# Editing a minibinder against a DUF4348 protein

The starting design is a 67-residue minibinder whose two helices and N-terminal loop sit against the strands of a DUF4348 domain-containing protein from Flavobacteriaceae. All structures and binding effects here come from computation, not measurement.

Target: MSKIFIKNITFLGLLIAFISCNNKPNHFEKNVHWEKFKINLDKNNIDYLIKNSFDSIKCVDCVPNETESLSSSIYIFKNYKNKFYNKDLLDKKEYSVYQDDLMIRINYGFEENYGNESHNIIYMFDKTEGNFLLTGMITIP

Starting design: LSADDRYNLVPKERRILENFERRLRHLRRELAAAEAAGSPEAAEIARRIRDLERAKQRFLDFFAKPQ

Predicted starting complex, target first:
Amino acid sequence: MSKIFIKNITFLGLLIAFISCNNKPNHFEKNVHWEKFKINLDKNNIDYLIKNSFDSIKCVDCVPNETESLSSSIYIFKNYKNKFYNKDLLDKKEYSVYQDDLMIRINYGFEENYGNESHNIIYMFDKTEGNFLLTGMITIP
Amino acid sequence: LSADDRYNLVPKERRILENFERRLRHLRRELAAAEAAGSPEAAEIARRIRDLERAKQRFLDFFAKPQ
Repeated sequence: MSKIFIKNITFLGLLIAFISCNNKPNHFEKNVHWEKFKINLDKNNIDYLIKNSFDSIKCVDCVPNETESLSSSIYIFKNYKNKFYNKDLLDKKEYSVYQDDLMIRINYGFEENYGNESHNIIYMFDKTEGNFLLTGMITIP
Repeated sequence: LSADDRYNLVPKERRILENFERRLRHLRRELAAAEAAGSPEAAEIARRIRDLERAKQRFLDFFAKPQ
């Protein structure tokens, strides 16, 4: 039979494991870079948006009747900002983030079956010369 | 090198790819059954497969590593 100390150690070990299991991916803190980018979308601060994007970006489904989506970032932000970021759809929606030293990926998932995401919107930033620049957006059916 | 080395996919994006592949396997089984049964739905299922293959390829091309 375990002693009181052995029982206490076992209980503490289970508690630590329980805390680790409760750390879900969609409980990520908001990403500072993406939130600042969104503020400048709202302000229509074109200079900020261009400075923080590559000159050419992929924006899938942004330009009507286009299947190849590489476009000037200036052109997208001046003419298709609402296609790039659908404010009504996304402003109150939670997103997941992947970030490392090379990239940021912002993923909005629209789940239909117990965590099986059927639709996604992804914003991609790549690091160049010490700064994360927008490379594009894709909508996944 | 594997297909993973050609595409810069993070874990959530890999799950999206797996979901494309699972959906395609399901539809291909349904197409085989519909064709064997002579079902009028076979043409619709075939179209859905082509659309999904196209969507999968657009997804992969978006994350393709630059040359």

The binder's loop and the start of helix 1 lie over target Tyr98 and Arg105. Binder Ile16, Phe20 and Phe59 gather around target Ile140, while binder Phe62 and Phe63, at the end of helix 2, cover a largely nonpolar patch around target Met124 and Ile138. Each trial edits the working design, the best binder so far, and is compared with it.

## Trial 1: Arg23 to Asn and Phe63 to Leu

Is this variant worth synthesizing for tighter binding?

Prediction: No, it probably binds far worse. In the working design, Arg23 in helix 1 hydrogen-bonds to the backbone of target Pro141, and Phe63 rests on target Arg105, Ile122, Met124 and Ile138. The variant has no reliable placement. Both replacements may be too short, but their effects cannot be separated.

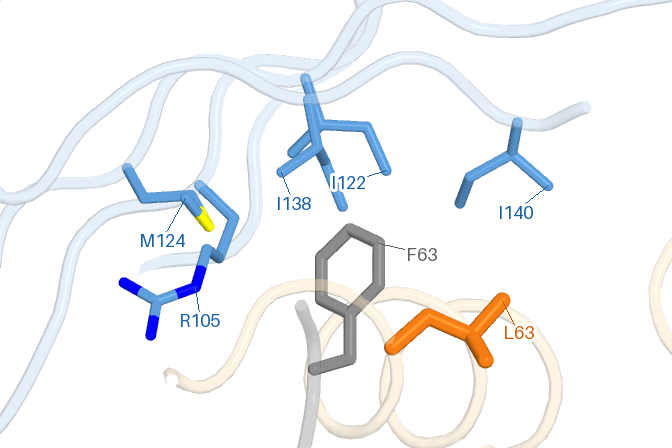
Phe63 to Leu, with the old side chain gray, the new one orange, and target Arg105, Ile122, Met124, Ile138 and Ile140 blue. In every panel, a dashed line is a polar contact in that particular model; a bond that most other predictions lack is treated as absent in the text.

## Trial 2: Glu13 to Asn and Phe62 to Ser

What is the binding outcome of these edits?

Prediction: A large reduction. Glu13 in helix 1 forms a salt bridge with target Arg105, and Phe62 lies across target Lys58, Met124, Gly136, Met137 and Ile138. No convincing bound structure emerges, plausibly because a charge pair and a broad nonpolar surface disappear together.

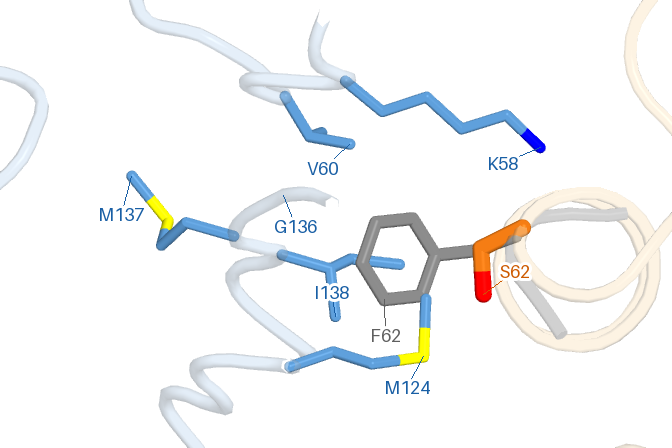
Phe62 to Ser, overlaid on the earlier pose near target Lys58, Met124 and Ile138.

## Trial 3: Arg58 to Lys

After Arg58 to Lys, does the binder attach better?

Prediction: Yes, it attaches better. Both side chains form a salt bridge from helix 2 to Asp61 in a target loop, so the contacts do not explain the gain. Lys58 joins the working design.

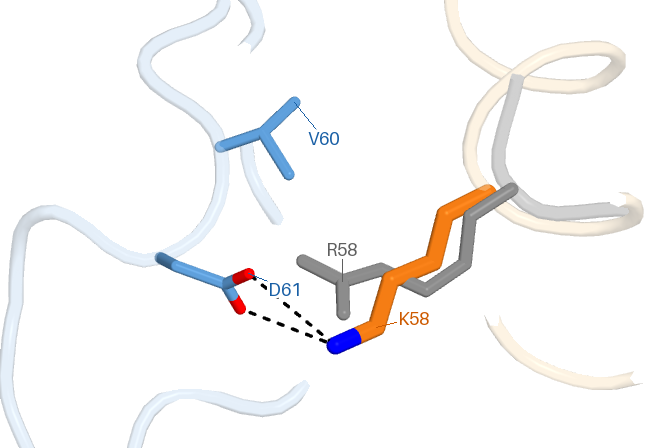
Arg58 to Lys beside target Val60 and Asp61.

## Trial 4: Asn8 to Glu and Lys58 to Phe

Could this pair give the binder a tighter hold?

Prediction: No, a far looser hold. Asn8 in the binder's loop hydrogen-bonds through its backbone to target Arg105, and binder Lys58 pairs with target Asp61. The variant's position is uncertain. Phenylalanine cannot form that salt bridge, which may contribute, though the trial isolates neither edit.

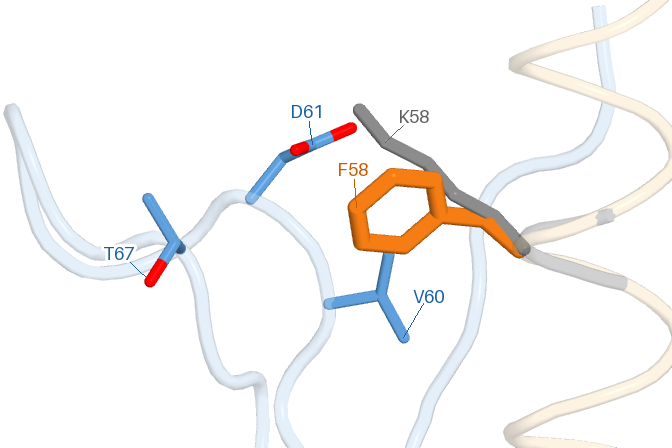
Lys58 to Phe, overlaid on the earlier pose near target Val60, Asp61 and Thr67.

## Trial 5: Arg15 to Asp and Arg23 to Ile

Is this variant a stronger binder than the working design?

Prediction: No, weaker. Position 15 in helix 1 has no lasting target contact before or after. Ile23 leans on target Glu117 but loses arginine's hydrogen bond to the backbone of target Pro141, while binder Phe63 gains contact with target Ile138. The lost bond or the binder's more negative charge may outweigh the added packing.

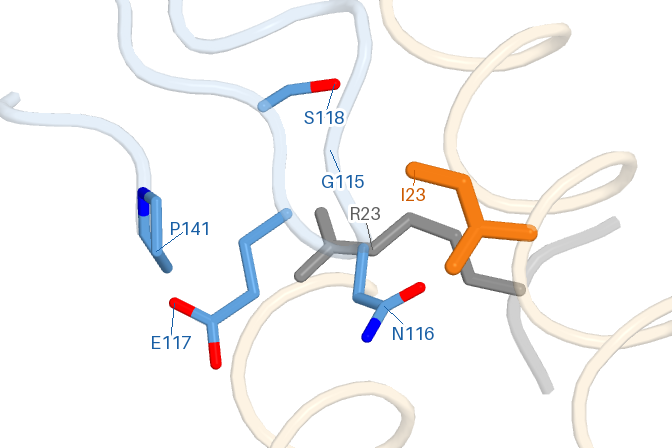
Arg23 to Ile near target Glu117, Ser118 and Pro141.

## Trial 6: Pro11 to Ile

Is Pro11 to Ile worth making if the goal is tighter binding?

Prediction: No, it probably binds much worse. Pro11 sits against target Tyr98 at the start of helix 1, and with isoleucine the binder cannot be placed reliably. Proline's rigid ring may help set the turn from loop to helix.

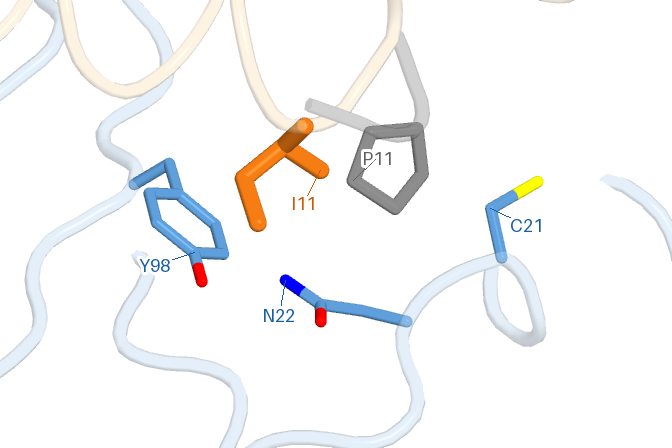
Pro11 to Ile, overlaid on the earlier pose near target Cys21, Asn22 and Tyr98.

## Trial 7: Asn8 to Arg and Phe62 to Leu

What do these edits do to binding?

Prediction: A large reduction. Asn8 bonds through its backbone to target Arg105, while Phe62 covers the patch around target Met124 and makes a backbone hydrogen bond to target Lys58. The variant finds no clear seat. Arginine may repel target Arg105, and leucine may underfill the patch.

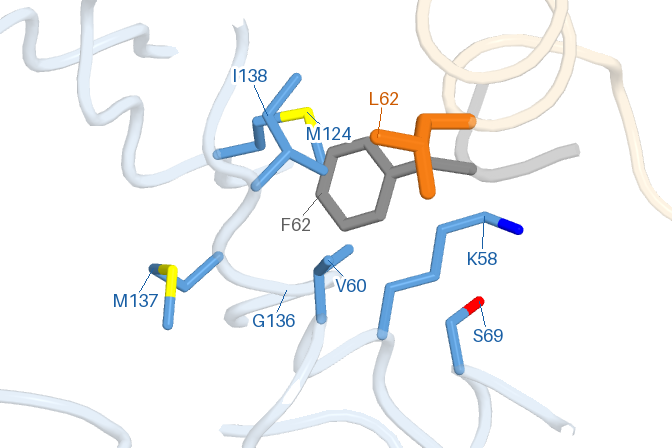
Phe62 to Leu among target Lys58, Val60, Met124 and Ile138.

## Trial 8: Phe62 to Met and Phe63 to Asn

Does the binder attach better after these neighboring edits?

Prediction: No, it attaches far less well. Together the rings cover a strand surface that includes target Ile122, Met124 and Ile138. Without them, the bound arrangement is uncertain. Flexible methionine and polar asparagine probably make a poor cover for this nonpolar surface.

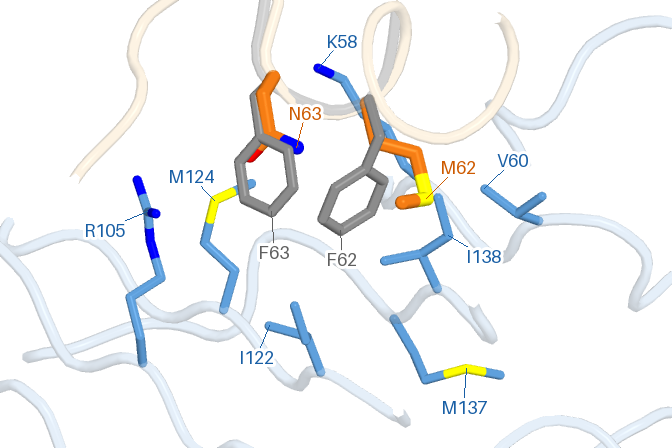
Phe62 to Met and Phe63 to Asn, overlaid on the earlier pose near target Ile122, Met124 and Ile138.

## Trial 9: Phe20 to Ile

Could Phe20 to Ile tighten the hold?

Prediction: No, the hold stays similar. Phe20 in helix 1 presses against target Ile140, whereas Ile20 only grazes target Ile140 and Pro141. The ring seems dispensable, perhaps because other binder residues also cover that spot. The working design keeps Phe20.

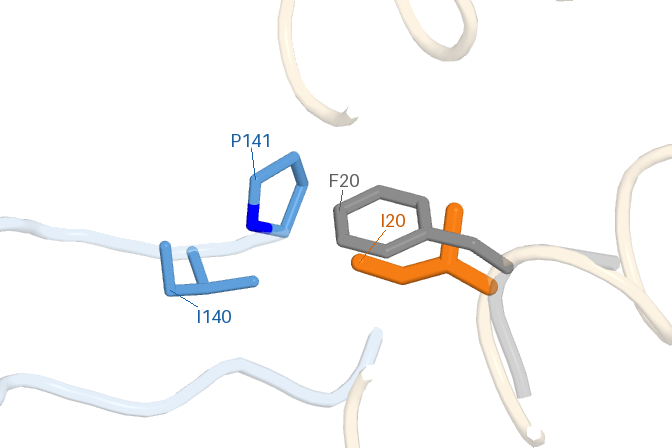
Phe20 to Ile beside target Ile140 and Pro141.

## Trial 10: Glu13 to Ile

Does Glu13 to Ile make a stronger binder than the working design?

Prediction: No, far weaker. Isoleucine cannot replace glutamate's salt bridge to target Arg105, and no dependable complex emerges. As the only edit, it suggests that this charge pair is an anchor, consistent with trial 2.

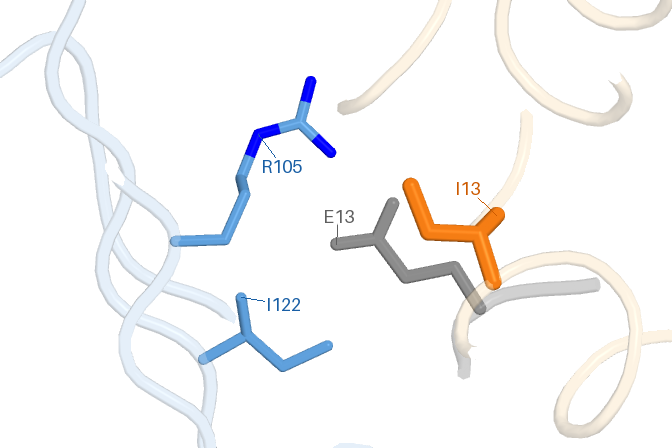
Glu13 to Ile, overlaid on the earlier pose near target Arg105 and Ile122.

## Trial 11: Phe59 to Arg

Is the Phe59 to Arg variant worth synthesizing for tighter binding?

Prediction: No, it probably binds far worse. Phe59 in helix 2 lies against target Ile140, and the arginine variant has no well-defined position. Burying a charge against that nonpolar side chain is likely costly.

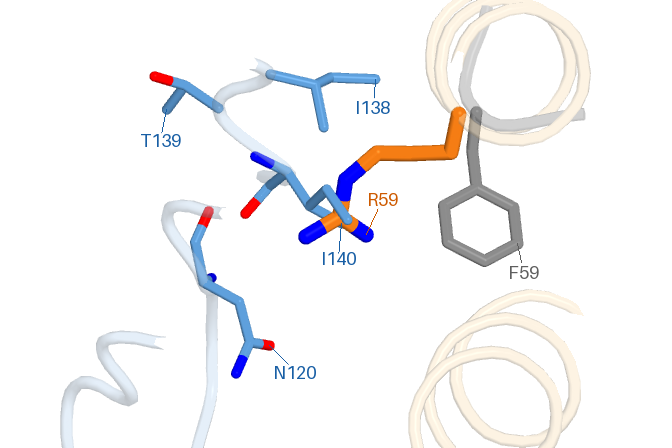
Phe59 to Arg, overlaid on the earlier pose near target Asn120, Ile138 and Ile140.

## Trial 12: Asn8 to Glu and Phe20 to Leu

What is the binding outcome of this pair?

Prediction: An improvement. Glu8 keeps the backbone hydrogen bond to target Arg105, Leu20 keeps the contact with target Ile140, and binder Lys58 now touches target Val60. Glutamate may suit the nearby positive charge, and leucine may fit more easily, but neither can be credited alone. Both are carried forward. Glutamate's presence here suggests that Lys58 to Phe is the main problem in trial 4.

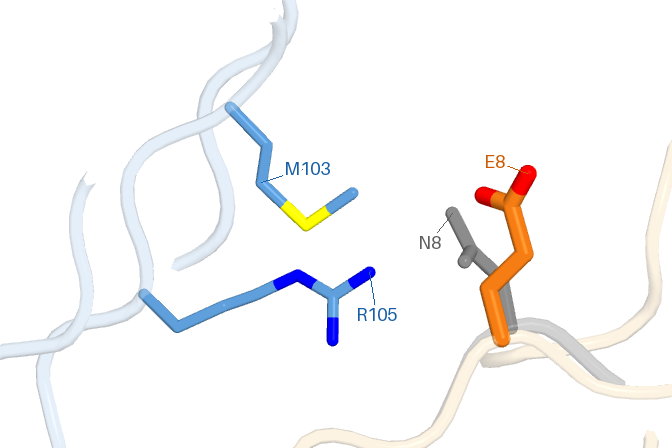
Asn8 to Glu beside target Met103 and Arg105.

## Trial 13: Arg23 to Glu

After Arg23 to Glu, does the binder attach better?

Prediction: No, it attaches much less well. Arg23 donates a hydrogen bond to the backbone of target Pro141, which glutamate's side chain cannot do. The variant's placement is unresolved. Target Pro141 ends the chain and target Glu117 is nearby, so the area may also repel a negative charge.

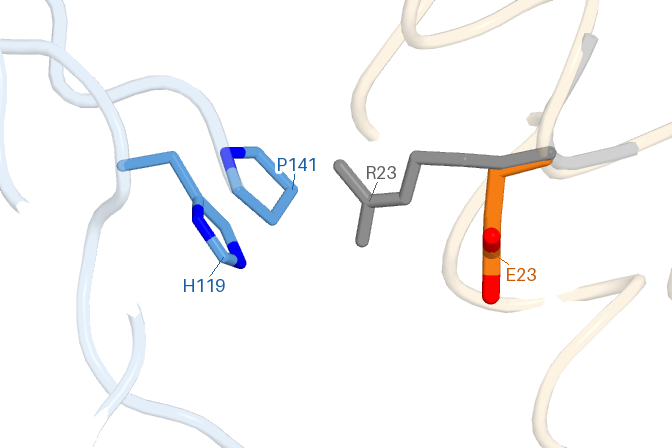
Arg23 to Glu, overlaid on the earlier pose near target His119 and Pro141.

## Trial 14: Glu8 to Ser and Phe62 to Leu

Could these edits give a tighter hold?

Prediction: No, a much looser one. Ser8 preserves the backbone bond to target Arg105. Leu62 still meets target Lys58, Met124 and Ile138, but loses target Val60, Gly136 and Met137, along with the backbone bond to target Lys58. That smaller footprint is a likely cause, though losing glutamate's charge may contribute.

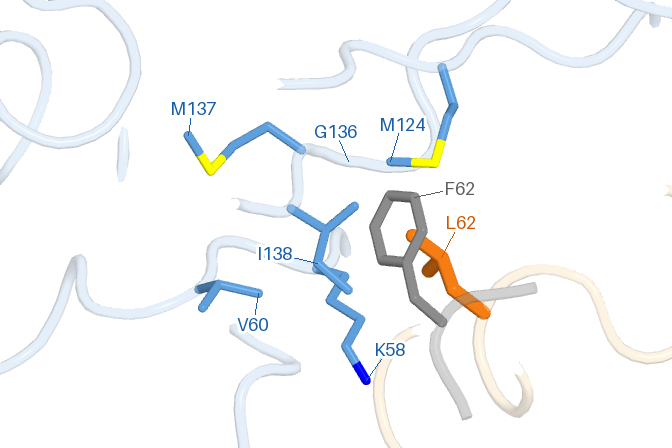
Phe62 to Leu near target Val60, Met124, Gly136 and Met137.

## Trial 15: Val10 to Ile and Glu35 to Ile

Is this variant a stronger binder than the working design?

Prediction: Yes, stronger. In the binder's loop, Ile10 rests on target Tyr98 and Arg105, as valine does. Position 35 in helix 1 makes no regular target contact in either form. Binder Tyr7 gains a hydrogen bond to target Asp126, while Phe62 loses touch with target Val60. The larger Ile10 may seat the loop better, but an indirect effect of Ile35 is possible. Both edits are kept.

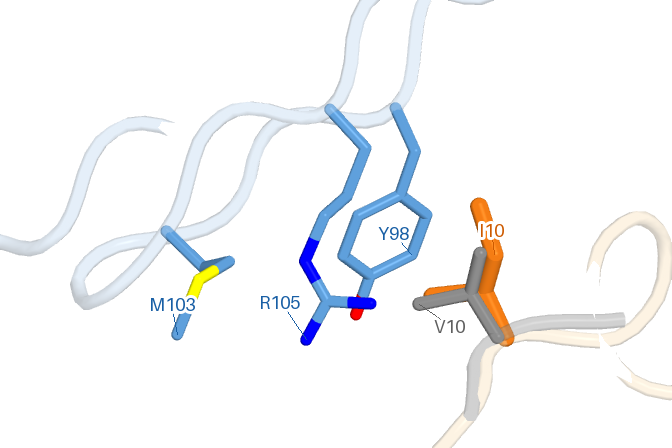
Val10 to Ile beside target Tyr98, Met103 and Arg105.

## Trial 16: Tyr7 to Glu and Phe59 to Ile

Is this variant worth making for tighter binding?

Prediction: No, it probably binds far worse. Tyr7 in the loop lies on target Met103 and Met124 and hydrogen-bonds to target Asp126, while Phe59 meets target Ile140. No trustworthy bound structure results. Glutamate may repel the aspartate, and isoleucine may cover less than the ring it replaces.

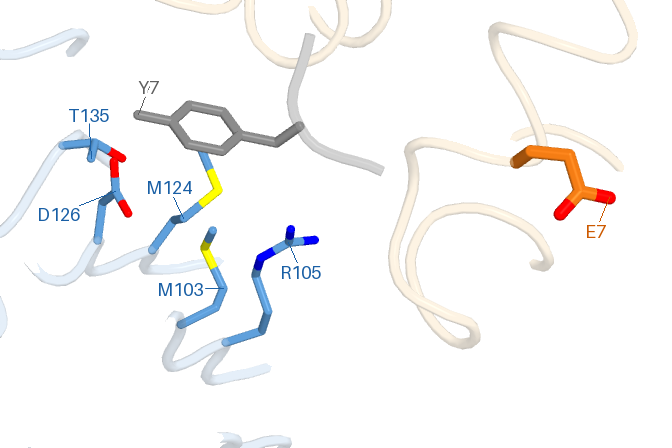
Tyr7 to Glu, overlaid on the earlier pose near target Met103, Met124 and Asp126.

## Trial 17: Phe62 to Tyr

What is the binding outcome of Phe62 to Tyr?

Prediction: A large reduction. Phe62 fits against target Lys58, Met124, Gly136, Met137 and Ile138, and adding just a hydroxyl leaves the binder's position in doubt. The site probably lacks either room or a hydrogen-bond partner for that group.

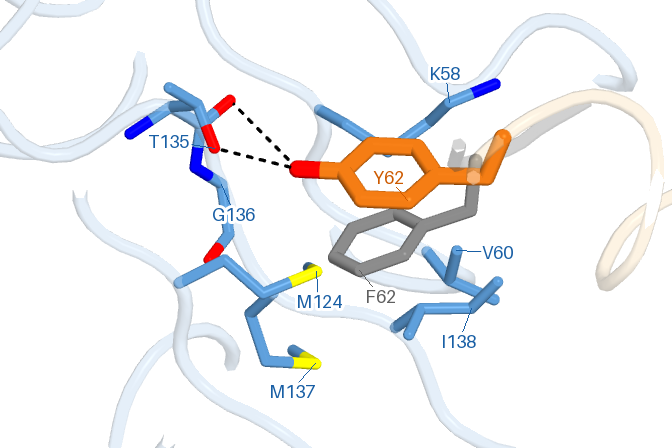
Phe62 to Tyr among target Met124, Thr135, Gly136 and Ile138.

## Trial 18: Glu8 to Arg and Lys58 to Arg

Does the binder attach better with these arginines?

Prediction: No, it attaches less well. Arg8 keeps the backbone bond to target Arg105 but brings a like charge close to it. It also forms a salt bridge with target Asp126, while binder Tyr7 loses its contacts with that residue and target Met124. Binder Arg58 still pairs with target Asp61 but leaves target Val60. Both edits may cost something, since trial 3 already favors lysine.

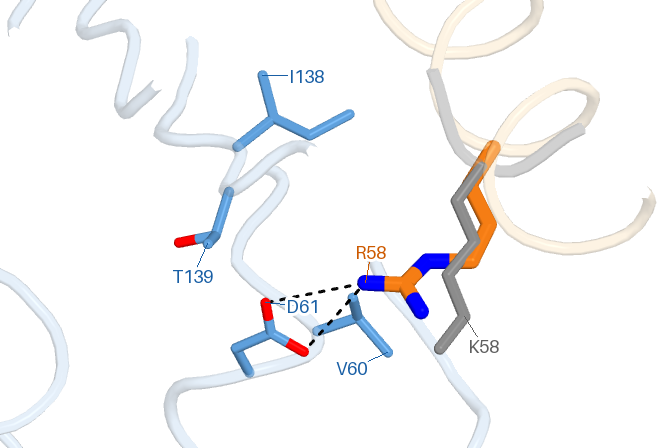
Lys58 to Arg near target Val60 and Asp61.

## Trial 19: Lys12 to Gln and Arg48 to Lys

Could this pair tighten the binder's hold?

Prediction: No, the hold stays similar. Gln12 in helix 1 keeps lysine's contact with target Asn107 and adds a hydrogen bond to target Ser96, which may merely replace one with water. Position 48 in helix 2 has no persistent target contact either way. Neither edit is kept.

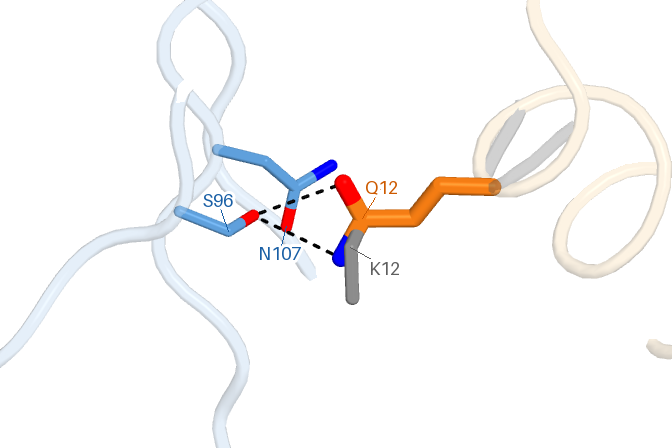
Lys12 to Gln beside target Ser96 and Asn107.

## What this target wants from a binder

The best design overall comes from trial 15 and is predicted to bind far better than the start, with a confidently modelled interface. It carries Asn8 to Glu, Val10 to Ile, Phe20 to Leu, Glu35 to Ile and Arg58 to Lys.

Final design: LSADDRYELIPKERRILENLERRLRHLRRELAAAIAAGSPEAAEIARRIRDLERAKQKFLDFFAKPQ

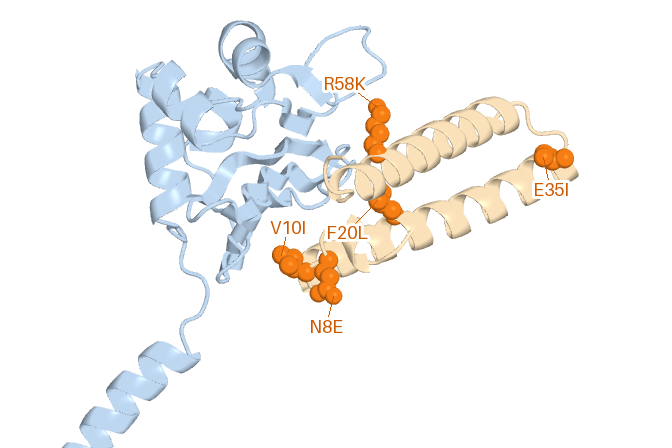
The final complex, with the target pale blue, the binder pale orange and side chains that differ from the start as orange spheres.

The predictions favor phenylalanines over the target's nonpolar strands: binder Phe59 on target Ile140, and binder Phe62 and Phe63 around target Met124. Even tyrosine is strongly disfavored at position 62, while the evidence for Phe63 comes only from paired edits. Binder position 20 accepts leucine or isoleucine.

Around this core, they favor complementary charges: binder Glu13 with target Arg105, binder Arg23 with target Glu117 and the backbone of target Pro141, and binder Lys58 with target Asp61. Near the binder's N-terminus they favor rigid Pro11 and, on paired evidence, aromatic Tyr7, acidic Glu8 and nonpolar Ile10.

The predictions argue against shrinking the binder's core rings or making them polar, removing or reversing its anchoring charges, and placing a positive side chain beside target Arg105.